A lysine on a loop of the target, a phage envelope protein from Dysgonomonas, lay where both chains of an antibody Fv could reach it. The rest of the site spread over nearby helices, strands and loops.

Target sequence: MFTLREIEDAHSKVKSGVDFPQYIRDLIAMGISRYSIYVNDGHAEYIGNEGHTVFSEAEYEKLHVISDADINKFREYLKAHQQGRTNYFTFCENSAETGIYKWEIDTANKTCIYYDSFGNFVLEEKIPK

Starting antibody: VH: EVQLVQSGAEVKKPGESLKISCKGSGYTFTDFFIAWVRQMPGKGLEWMGMIYPEDLDTRYSPSFQGQVTISADKSITTAYLQWSSLKASDTAMYYCARAEFLFLFITDYWGQGTLVTVSS VL: DIVMTQTPLSSPVTLGQPASISCRSSQSLRLFLRTYALSWLQQRPGQPPRLLIYKGSNRDSGVPDRFSGSGAGTDFTLKISRVEAEDVGVYYCMQNDQLPLTFGGGTKVEIK

Computed backbone of the complex, before any changes:
Amino acid sequence: MFTLREIEDAHSKVKSGVDFPQYIRDLIAMGISRYSIYVNDGHAEYIGNEGHTVFSEAEYEKLHVISDADINKFREYLKAHQQGRTNYFTFCENSAETGIYKWEIDTANKTCIYYDSFGNFVLEEKIPK
Amino acid sequence: EVQLVQSGAEVKKPGESLKISCKGSGYTFTDFFIAWVRQMPGKGLEWMGMIYPEDLDTRYSPSFQGQVTISADKSITTAYLQWSSLKASDTAMYYCARAEFLFLFITDYWGQGTLVTVSS
Amino acid sequence: DIVMTQTPLSSPVTLGQPASISCRSSQSLRLFLRTYALSWLQQRPGQPPRLLIYKGSNRDSGVPDRFSGSGAGTDFTLKISRVEAEDVGVYYCMQNDQLPLTFGGGTKVEIK
Repeated sequence: MFTLREIEDAHSKVKSGVDFPQYIRDLIAMGISRYSIYVNDGHAEYIGNEGHTVFSEAEYEKLHVISDADINKFREYLKAHQQGRTNYFTFCENSAETGIYKWEIDTANKTCIYYDSFGNFVLEEKIPK
Repeated sequence: EVQLVQSGAEVKKPGESLKISCKGSGYTFTDFFIAWVRQMPGKGLEWMGMIYPEDLDTRYSPSFQGQVTISADKSITTAYLQWSSLKASDTAMYYCARAEFLFLFITDYWGQGTLVTVSS
Repeated sequence: DIVMTQTPLSSPVTLGQPASISCRSSQSLRLFLRTYALSWLQQRPGQPPRLLIYKGSNRDSGVPDRFSGSGAGTDFTLKISRVEAEDVGVYYCMQNDQLPLTFGGGTKVEIK
């Protein structure tokens, strides 16, 4: 069964966006079918076969996630981050400010879905293959 | 292979204008920032600013805001650093670098540098 | 602005001996999954900077394994296990987390 250390080792090799497809393939080879990043403290949840689940530690002090999602503002923040205009923590702050509670990567379908604090769908994007 | 090729050395007088170039190849030019970094003679490295060629959004270090103009022409995969009126204190080596980011500003490829000498 | 403080300013080393370079940031550079927004650059005499280490400890492609990066939070170290003649140059740490991008003052490695 996959471990947090194996995930950390694979992730450490990601230098740029061109490395991300290989990272996803590495996760698939470990048996990871999806993972989520939780915006309130930055921890991740990796889910594999037969319910095997690994959690990472909190990455930052708790952020307040606003209960009403602002999809238009979040789209603006997401675009800015994808263009390298904000660092990762700033994107997490922006996400909390606009009501995003988590995002979930489906490794097989190559999708990223953003959810509000009530579990409602906010936005989906495709991950490049 | 990723390459950043800069224009050649320049010798100028104070008050003259100058535009130096950085041509990227071997990658999708519009997917990355191009950063400009100054190195004064015998000194360390200073980030001047960067540009995202897809939409020409430009960020300047506060120390260089209003002192230079950073621009790009994505049709020829080239970024530029420009002075309207050079000073002797602009004498330095100028590097361009590709700043890769989905979540970090890692400068993974650097140009060979353009030496600018400004003297009377 | 994140201030990067590098020590020593100069590191004369006997050929084949180790060198160690320290870098401190004014705030944590911690990222996701135990990585850090810190790069090490090498500038050989007369050459542009070259990326050696990214995310705190990962060697870039083509970098010899005698170079290693370590550290956490605000304290980082670049080590050269056995200095070779080609390692002469200036080494810079750089935070690549937020703008403005900032560099350490540099450490000159030279053969004594």

Nothing was measured in a lab: every structure and every outcome was a computational prediction. Each mutant was compared with the baseline, the best design up to that point. Antibody residues are labeled heavy or light and numbered sequentially along each chain.

## Mutant 1: heavy D55H

Following heavy D55H, predicted binding was essentially unaltered. Heavy Asp55, in CDR-H2, had only grazed target Gln83, and histidine found no lasting partner. Elsewhere, heavy Phe103 came to rest against target Phe20. Position 55 seemed too peripheral for the lost charge to matter, and the starting design remained the baseline.

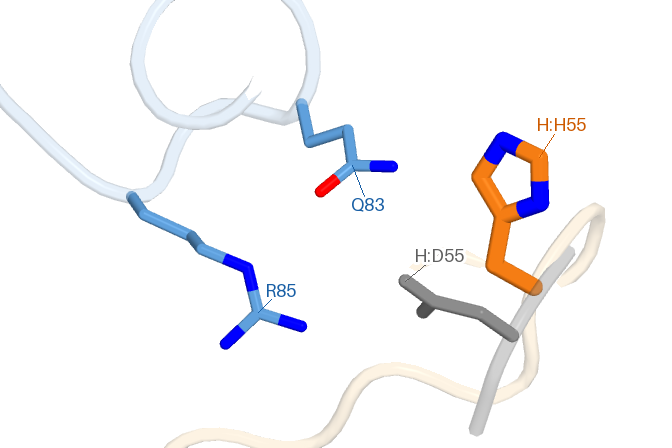
Heavy D55H is shown with the old side chain in gray, the new one in orange, and target Gln83 and Arg85 in blue. In every panel, a dashed line is a polar contact in that particular model; some don't hold up in repeat predictions, and the text doesn't count them.

## Mutant 2: light N58T

When light N58T was modeled, the complex was stabilized. In CDR-L2, light Asn58 had leaned on target Ser12 and hydrogen-bonded to both its backbone and its side chain. Threonine kept the packing and only the backbone bond. Meanwhile, heavy Arg59 gained a hydrogen bond to the backbone of target Gly84, and heavy Phe103 met target Phe20. The compact, branched threonine may have fitted this helix better, despite the lost bond. This mutant became the baseline.

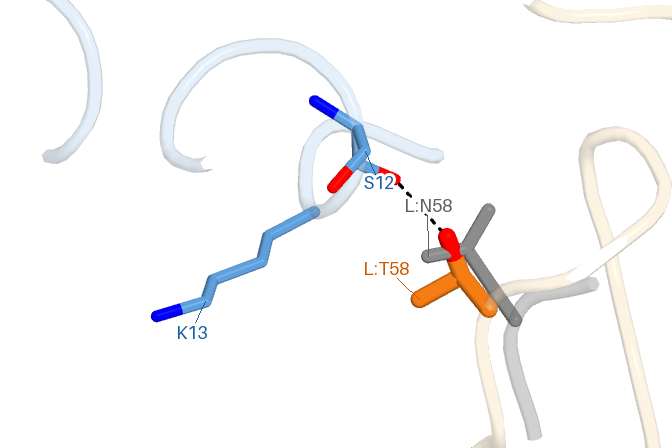
Light N58T is shown beside target Ser12 and Lys13.

## Mutant 3: light D97N

Light D97N was tried, and binding dropped, per the model. Light Asp97, in CDR-L3, had packed against target Asn87 and hydrogen-bonded to it. Asparagine left only a bond involving backbone, and a new contact between light Phe32 and target Tyr88 did not compensate. The charged carboxylate was probably a better partner for the target's amide than a neutral group of similar size. The mutation was discarded.

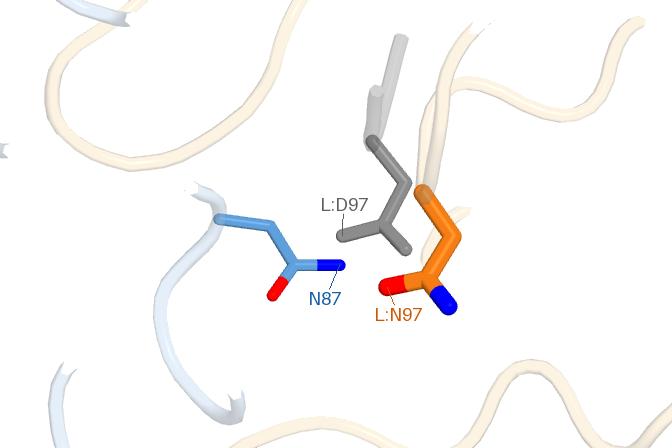
Light D97N is shown with target Asn87.

## Mutant 4: heavy F105Y/light Y54E

The call for heavy F105Y/light Y54E was that predicted binding went sharply down. Heavy Phe105, in CDR-H3, had covered target Gly84. Light Tyr54, a framework residue, had lain against target Lys13 and Lys15 and hydrogen-bonded to the backbone of the former. The mutant could not be placed reliably on the target, so neither the added hydroxyl nor the exchange of a ring for an acid could be singled out. Both mutations were dropped.

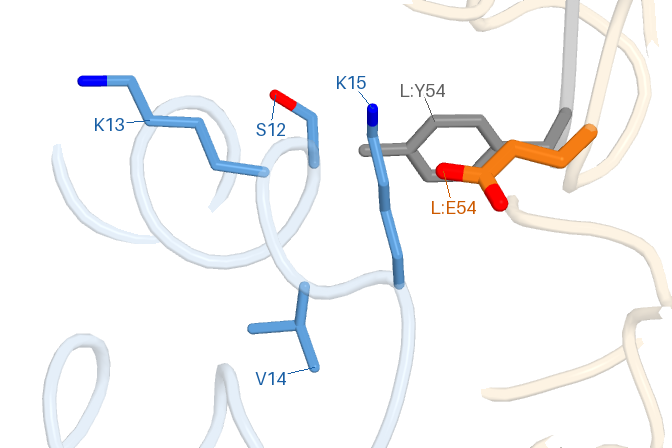
Light Y54E is shown near target Ser12, Lys13, Val14 and Lys15.

## Mutant 5: light T58Q

Following light T58Q, computed binding was reduced. Glutamine still touched target Ser12, but it hydrogen-bonded to the side chain, whereas threonine had bonded to the backbone. Light Tyr54 also lost its packing against target Lys13. This suggested that a short residue held near the helix backbone suited the position better than a long, flexible one. Threonine stayed.

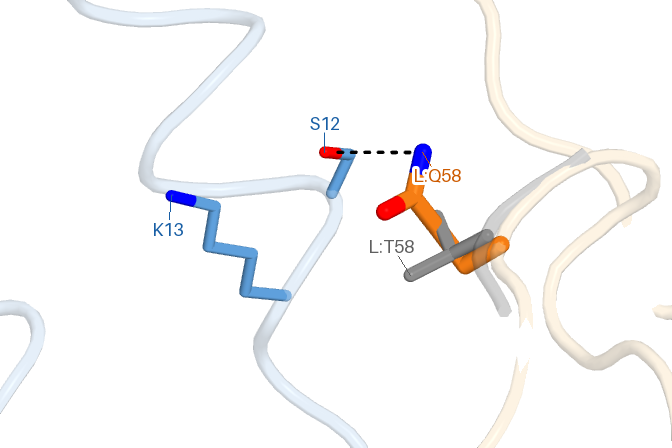
Light T58Q is shown next to target Ser12 and Lys13.

## Mutant 6: heavy L102F/light Q98L

When heavy L102F/light Q98L was modeled, the complex was greatly stabilized. In CDR-H3, heavy Leu102 had merely brushed target Gly17 and Gln82, whereas phenylalanine settled against target Val14, Ser16, Gly17 and Phe20. In CDR-L3, light Leu98 packed against target Asn87, which glutamine had scarcely reached.

Neighboring contacts shifted too: heavy Phe101 moved from target Gln82 and Gln83 to His81, and heavy Phe103 from target Phe20 to Tyr88. Both mutations plausibly buried more nonpolar surface, but this mutant alone could not divide the credit. The pair entered the baseline.

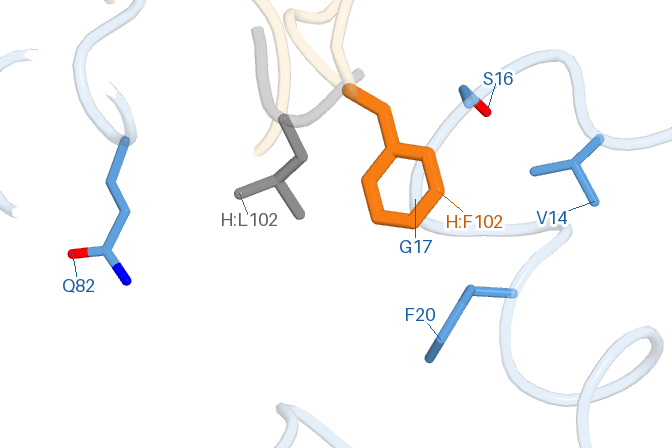
Heavy L102F is shown among target Val14, Ser16, Gly17, Phe20 and Gln82.

## Mutant 7: light F32E

Light F32E was tried, and modeled binding fell steeply. Light Phe32, in CDR-L1, had nestled among target His11, Ile37, Ala44, Glu59 and Tyr88. Glutamate retained only target His11, adding a hydrogen bond to it, while CDR-H3 lost contacts with target Val14, Ser16 and His81. Burying a charge in a partly nonpolar pocket, beside another acid, probably cost more than the new bond returned. The baseline was kept.

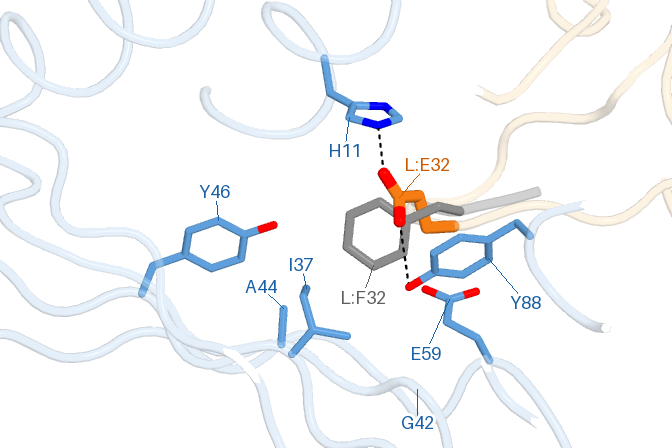
Light F32E is shown with target residues including His11, Ile37, Ala44, Glu59 and Tyr88.

## Mutant 8: light F32L

For light F32L, the prediction was that binding went far down. Of the ring's partners, leucine reached only target Tyr88. New packing of light Tyr54 on target Lys13, and of light Thr58 on target Ser12, did not offset the loss. With both an acid and a smaller hydrophobic residue faring badly, the pocket appeared to need the size and flat shape of a ring. Phenylalanine stayed.

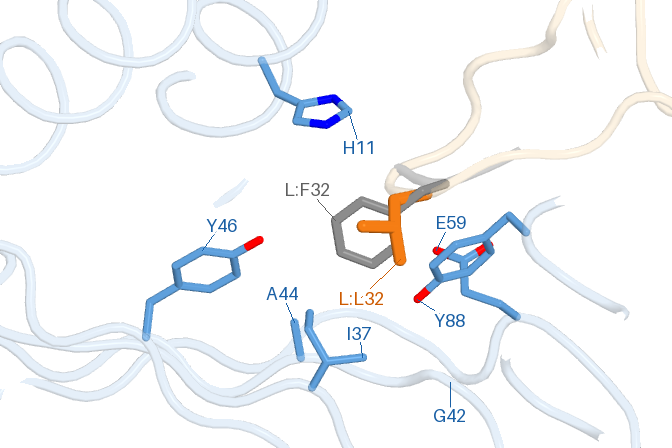
Light F32L is shown amid target residues including His11, Ile37, Ala44, Glu59 and Tyr88.

## Mutant 9: light L33N/D97S

Following light L33N/D97S, expected binding was greatly reduced. Light Leu33, in CDR-L1, had rested on target Glu8 and His11 and made a backbone hydrogen bond with target Glu59, while light Asp97 had engaged target Asn87. No dependable arrangement of the new complex emerged. Losing nonpolar packing and a carboxylate together may have loosened both loops, though their shares could not be separated. Neither mutation was retained.

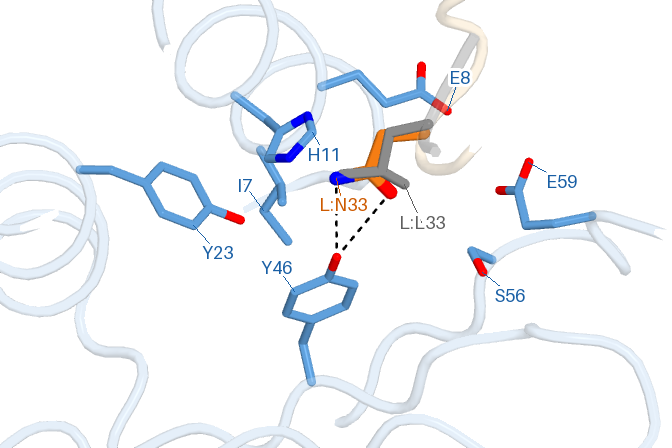
Light L33N is shown with nearby target residues, including Ile7, Glu8, His11 and Glu59.

## Mutant 10: heavy F102L

When the reversion heavy F102L was modeled, the complex was destabilized. Leucine gave up target Val14, Ser16 and Phe20 and hardly reached Gly17. Heavy Phe101 slipped from target His81 and Gly84 back to Gln82 and Gln83, and heavy Glu100 lost its hydrogen bond to target Ser16. Because light Leu98 was still present, this mutant showed that the ring contributed in its own right, probably by spanning a patch that leucine could not. The baseline kept heavy Phe102.

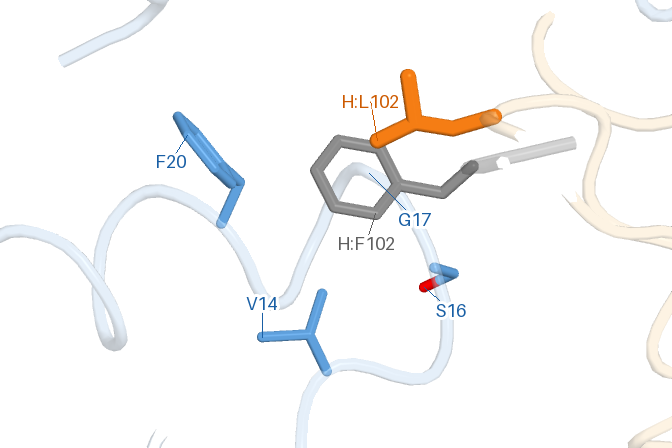
Heavy F102L is shown against target Val14, Ser16, Gly17 and Phe20.

## Mutant 11: heavy F105W

Heavy F105W was tried, and binding rose, according to the model. Tryptophan lay on target Gly84, as phenylalanine had, while heavy Asp108 lost its packing against target Lys15. These contacts did not explain the gain. One possibility was that a broader ring better covered the backbone that glycine leaves exposed. The mutation joined the baseline.

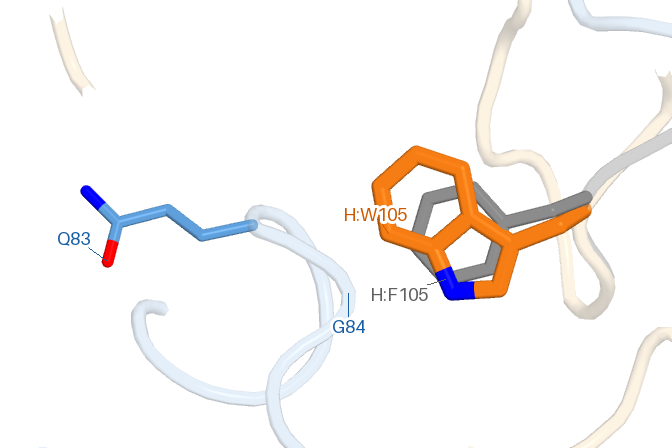
Heavy F105W is shown beside target Gln83 and Gly84.

## Mutant 12: light Y54F

The call for light Y54F was that predicted binding stayed about flat. Removing the hydroxyl ended the hydrogen bond to the backbone of target Lys13, but the ring now packed against that residue as well as target Lys15. The hydroxyl therefore looked dispensable, perhaps because added packing made up for it. The baseline retained tyrosine.

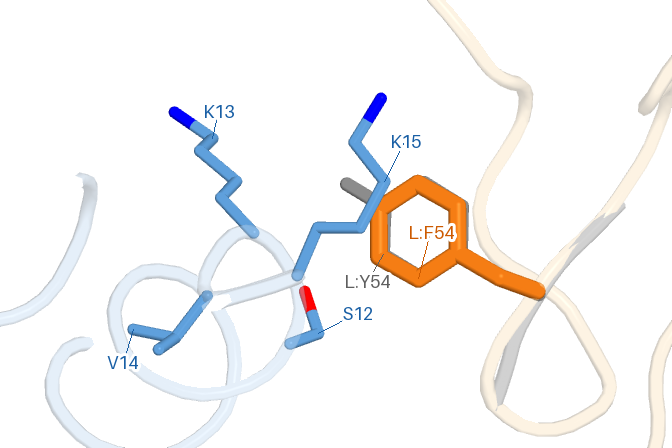
Light Y54F is shown alongside target Ser12, Lys13, Val14 and Lys15.

## Mutant 13: light D97H

Following light D97H, modeled binding was weakened. Histidine packed against target Asn87 and hydrogen-bonded to it, as aspartate had, so the contacts offered no explanation. Like the asparagine tried earlier, however, histidine lacks a negative charge, which pointed to a preference for the carboxylate itself. Aspartate was kept.

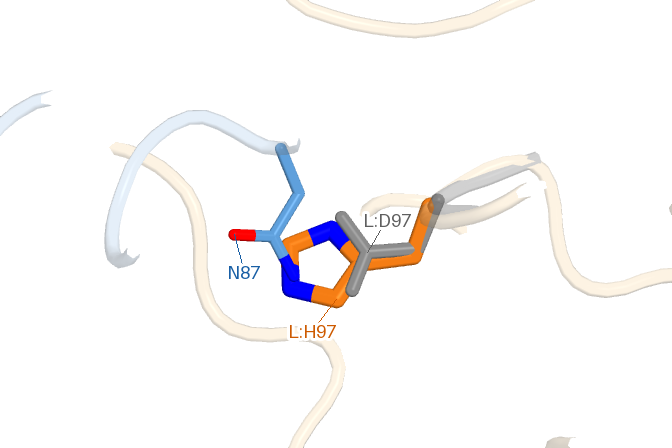
Light D97H is shown next to target Asn87.

## Mutant 14: heavy D108R

When heavy D108R was modeled, the complex was strongly destabilized. Heavy Asp108, in CDR-H3, had only skimmed target Lys15 in the baseline. Arginine pressed against that lysine and brought the positive charges close together. Repulsion was the likely cause, a reminder that charge can matter even where direct contact is slight. The mutation was rejected.

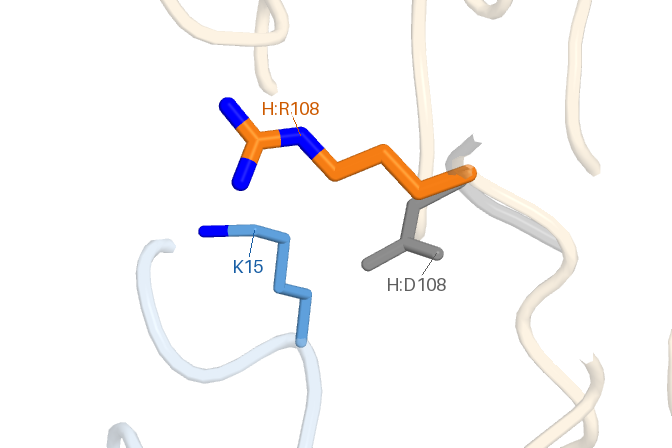
Heavy D108R is shown with target Lys15.

## Mutant 15: heavy E100V

Heavy E100V was tried, and computed binding held roughly steady. Heavy Glu100, in CDR-H3, had hydrogen-bonded to target Ser16 and to the backbone of target Gly17. Valine lost those bonds but preserved the packing on the serine. Polar groups must shed water to pair up, so the bonds may have brought little net benefit. The baseline was unchanged.

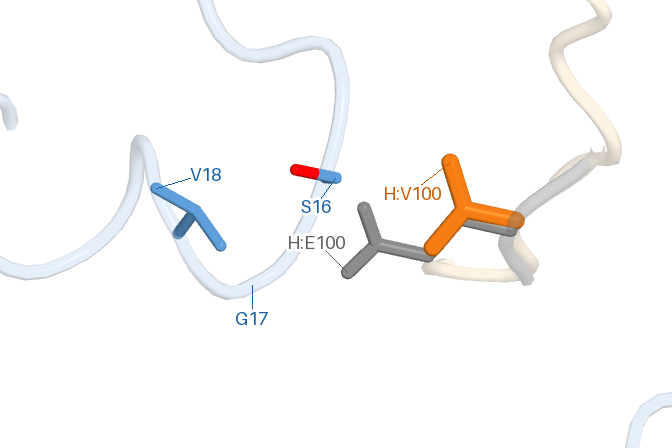
Heavy E100V is shown near target Ser16, Gly17 and Val18.

## The resulting design

The best design was mutant 11, which carried heavy L102F/F105W and light N58T/Q98L. It was predicted to bind far better than the starting antibody, and its interface was modeled with confidence.

Final antibody: VH: EVQLVQSGAEVKKPGESLKISCKGSGYTFTDFFIAWVRQMPGKGLEWMGMIYPEDLDTRYSPSFQGQVTISADKSITTAYLQWSSLKASDTAMYYCARAEFFFLWITDYWGQGTLVTVSS VL: DIVMTQTPLSSPVTLGQPASISCRSSQSLRLFLRTYALSWLQQRPGQPPRLLIYKGSTRDSGVPDRFSGSGAGTDFTLKISRVEAEDVGVYYCMQNDLLPLTFGGGTKVEIK

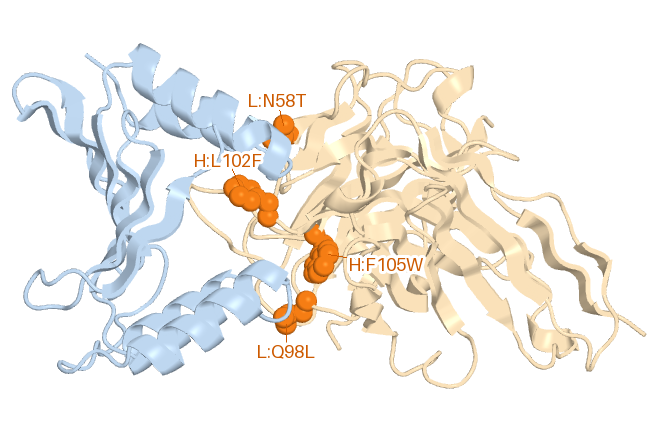
The whole final complex is shown with the target in pale blue, the antibody in pale orange, and the side chains that differ from the start as orange spheres.

Against this target, the predictions chiefly favored aromatic side chains: phenylalanine at light 32 among target His11, Ile37 and Ala44, phenylalanine at heavy 102 against target Val14 and Phe20, and tryptophan at heavy 105 over target Gly84. Among polar residues, they preferred a compact threonine at light 58 beside target Ser12 and aspartate at light 97 facing target Asn87. Light Leu33 and Leu98 supplied nonpolar packing, although neither was mutated alone.

The predictions tolerated either tyrosine or phenylalanine at light 54, and either glutamate or valine at heavy 100. They disfavored shrinking the rings at light 32 or heavy 102, placing an acid at light 32, lengthening light 58 and replacing the carboxylate at light 97. Near target Lys15, which formed a salt bridge with light Asp60, they favored keeping the acid at heavy 108 and avoiding a positive charge.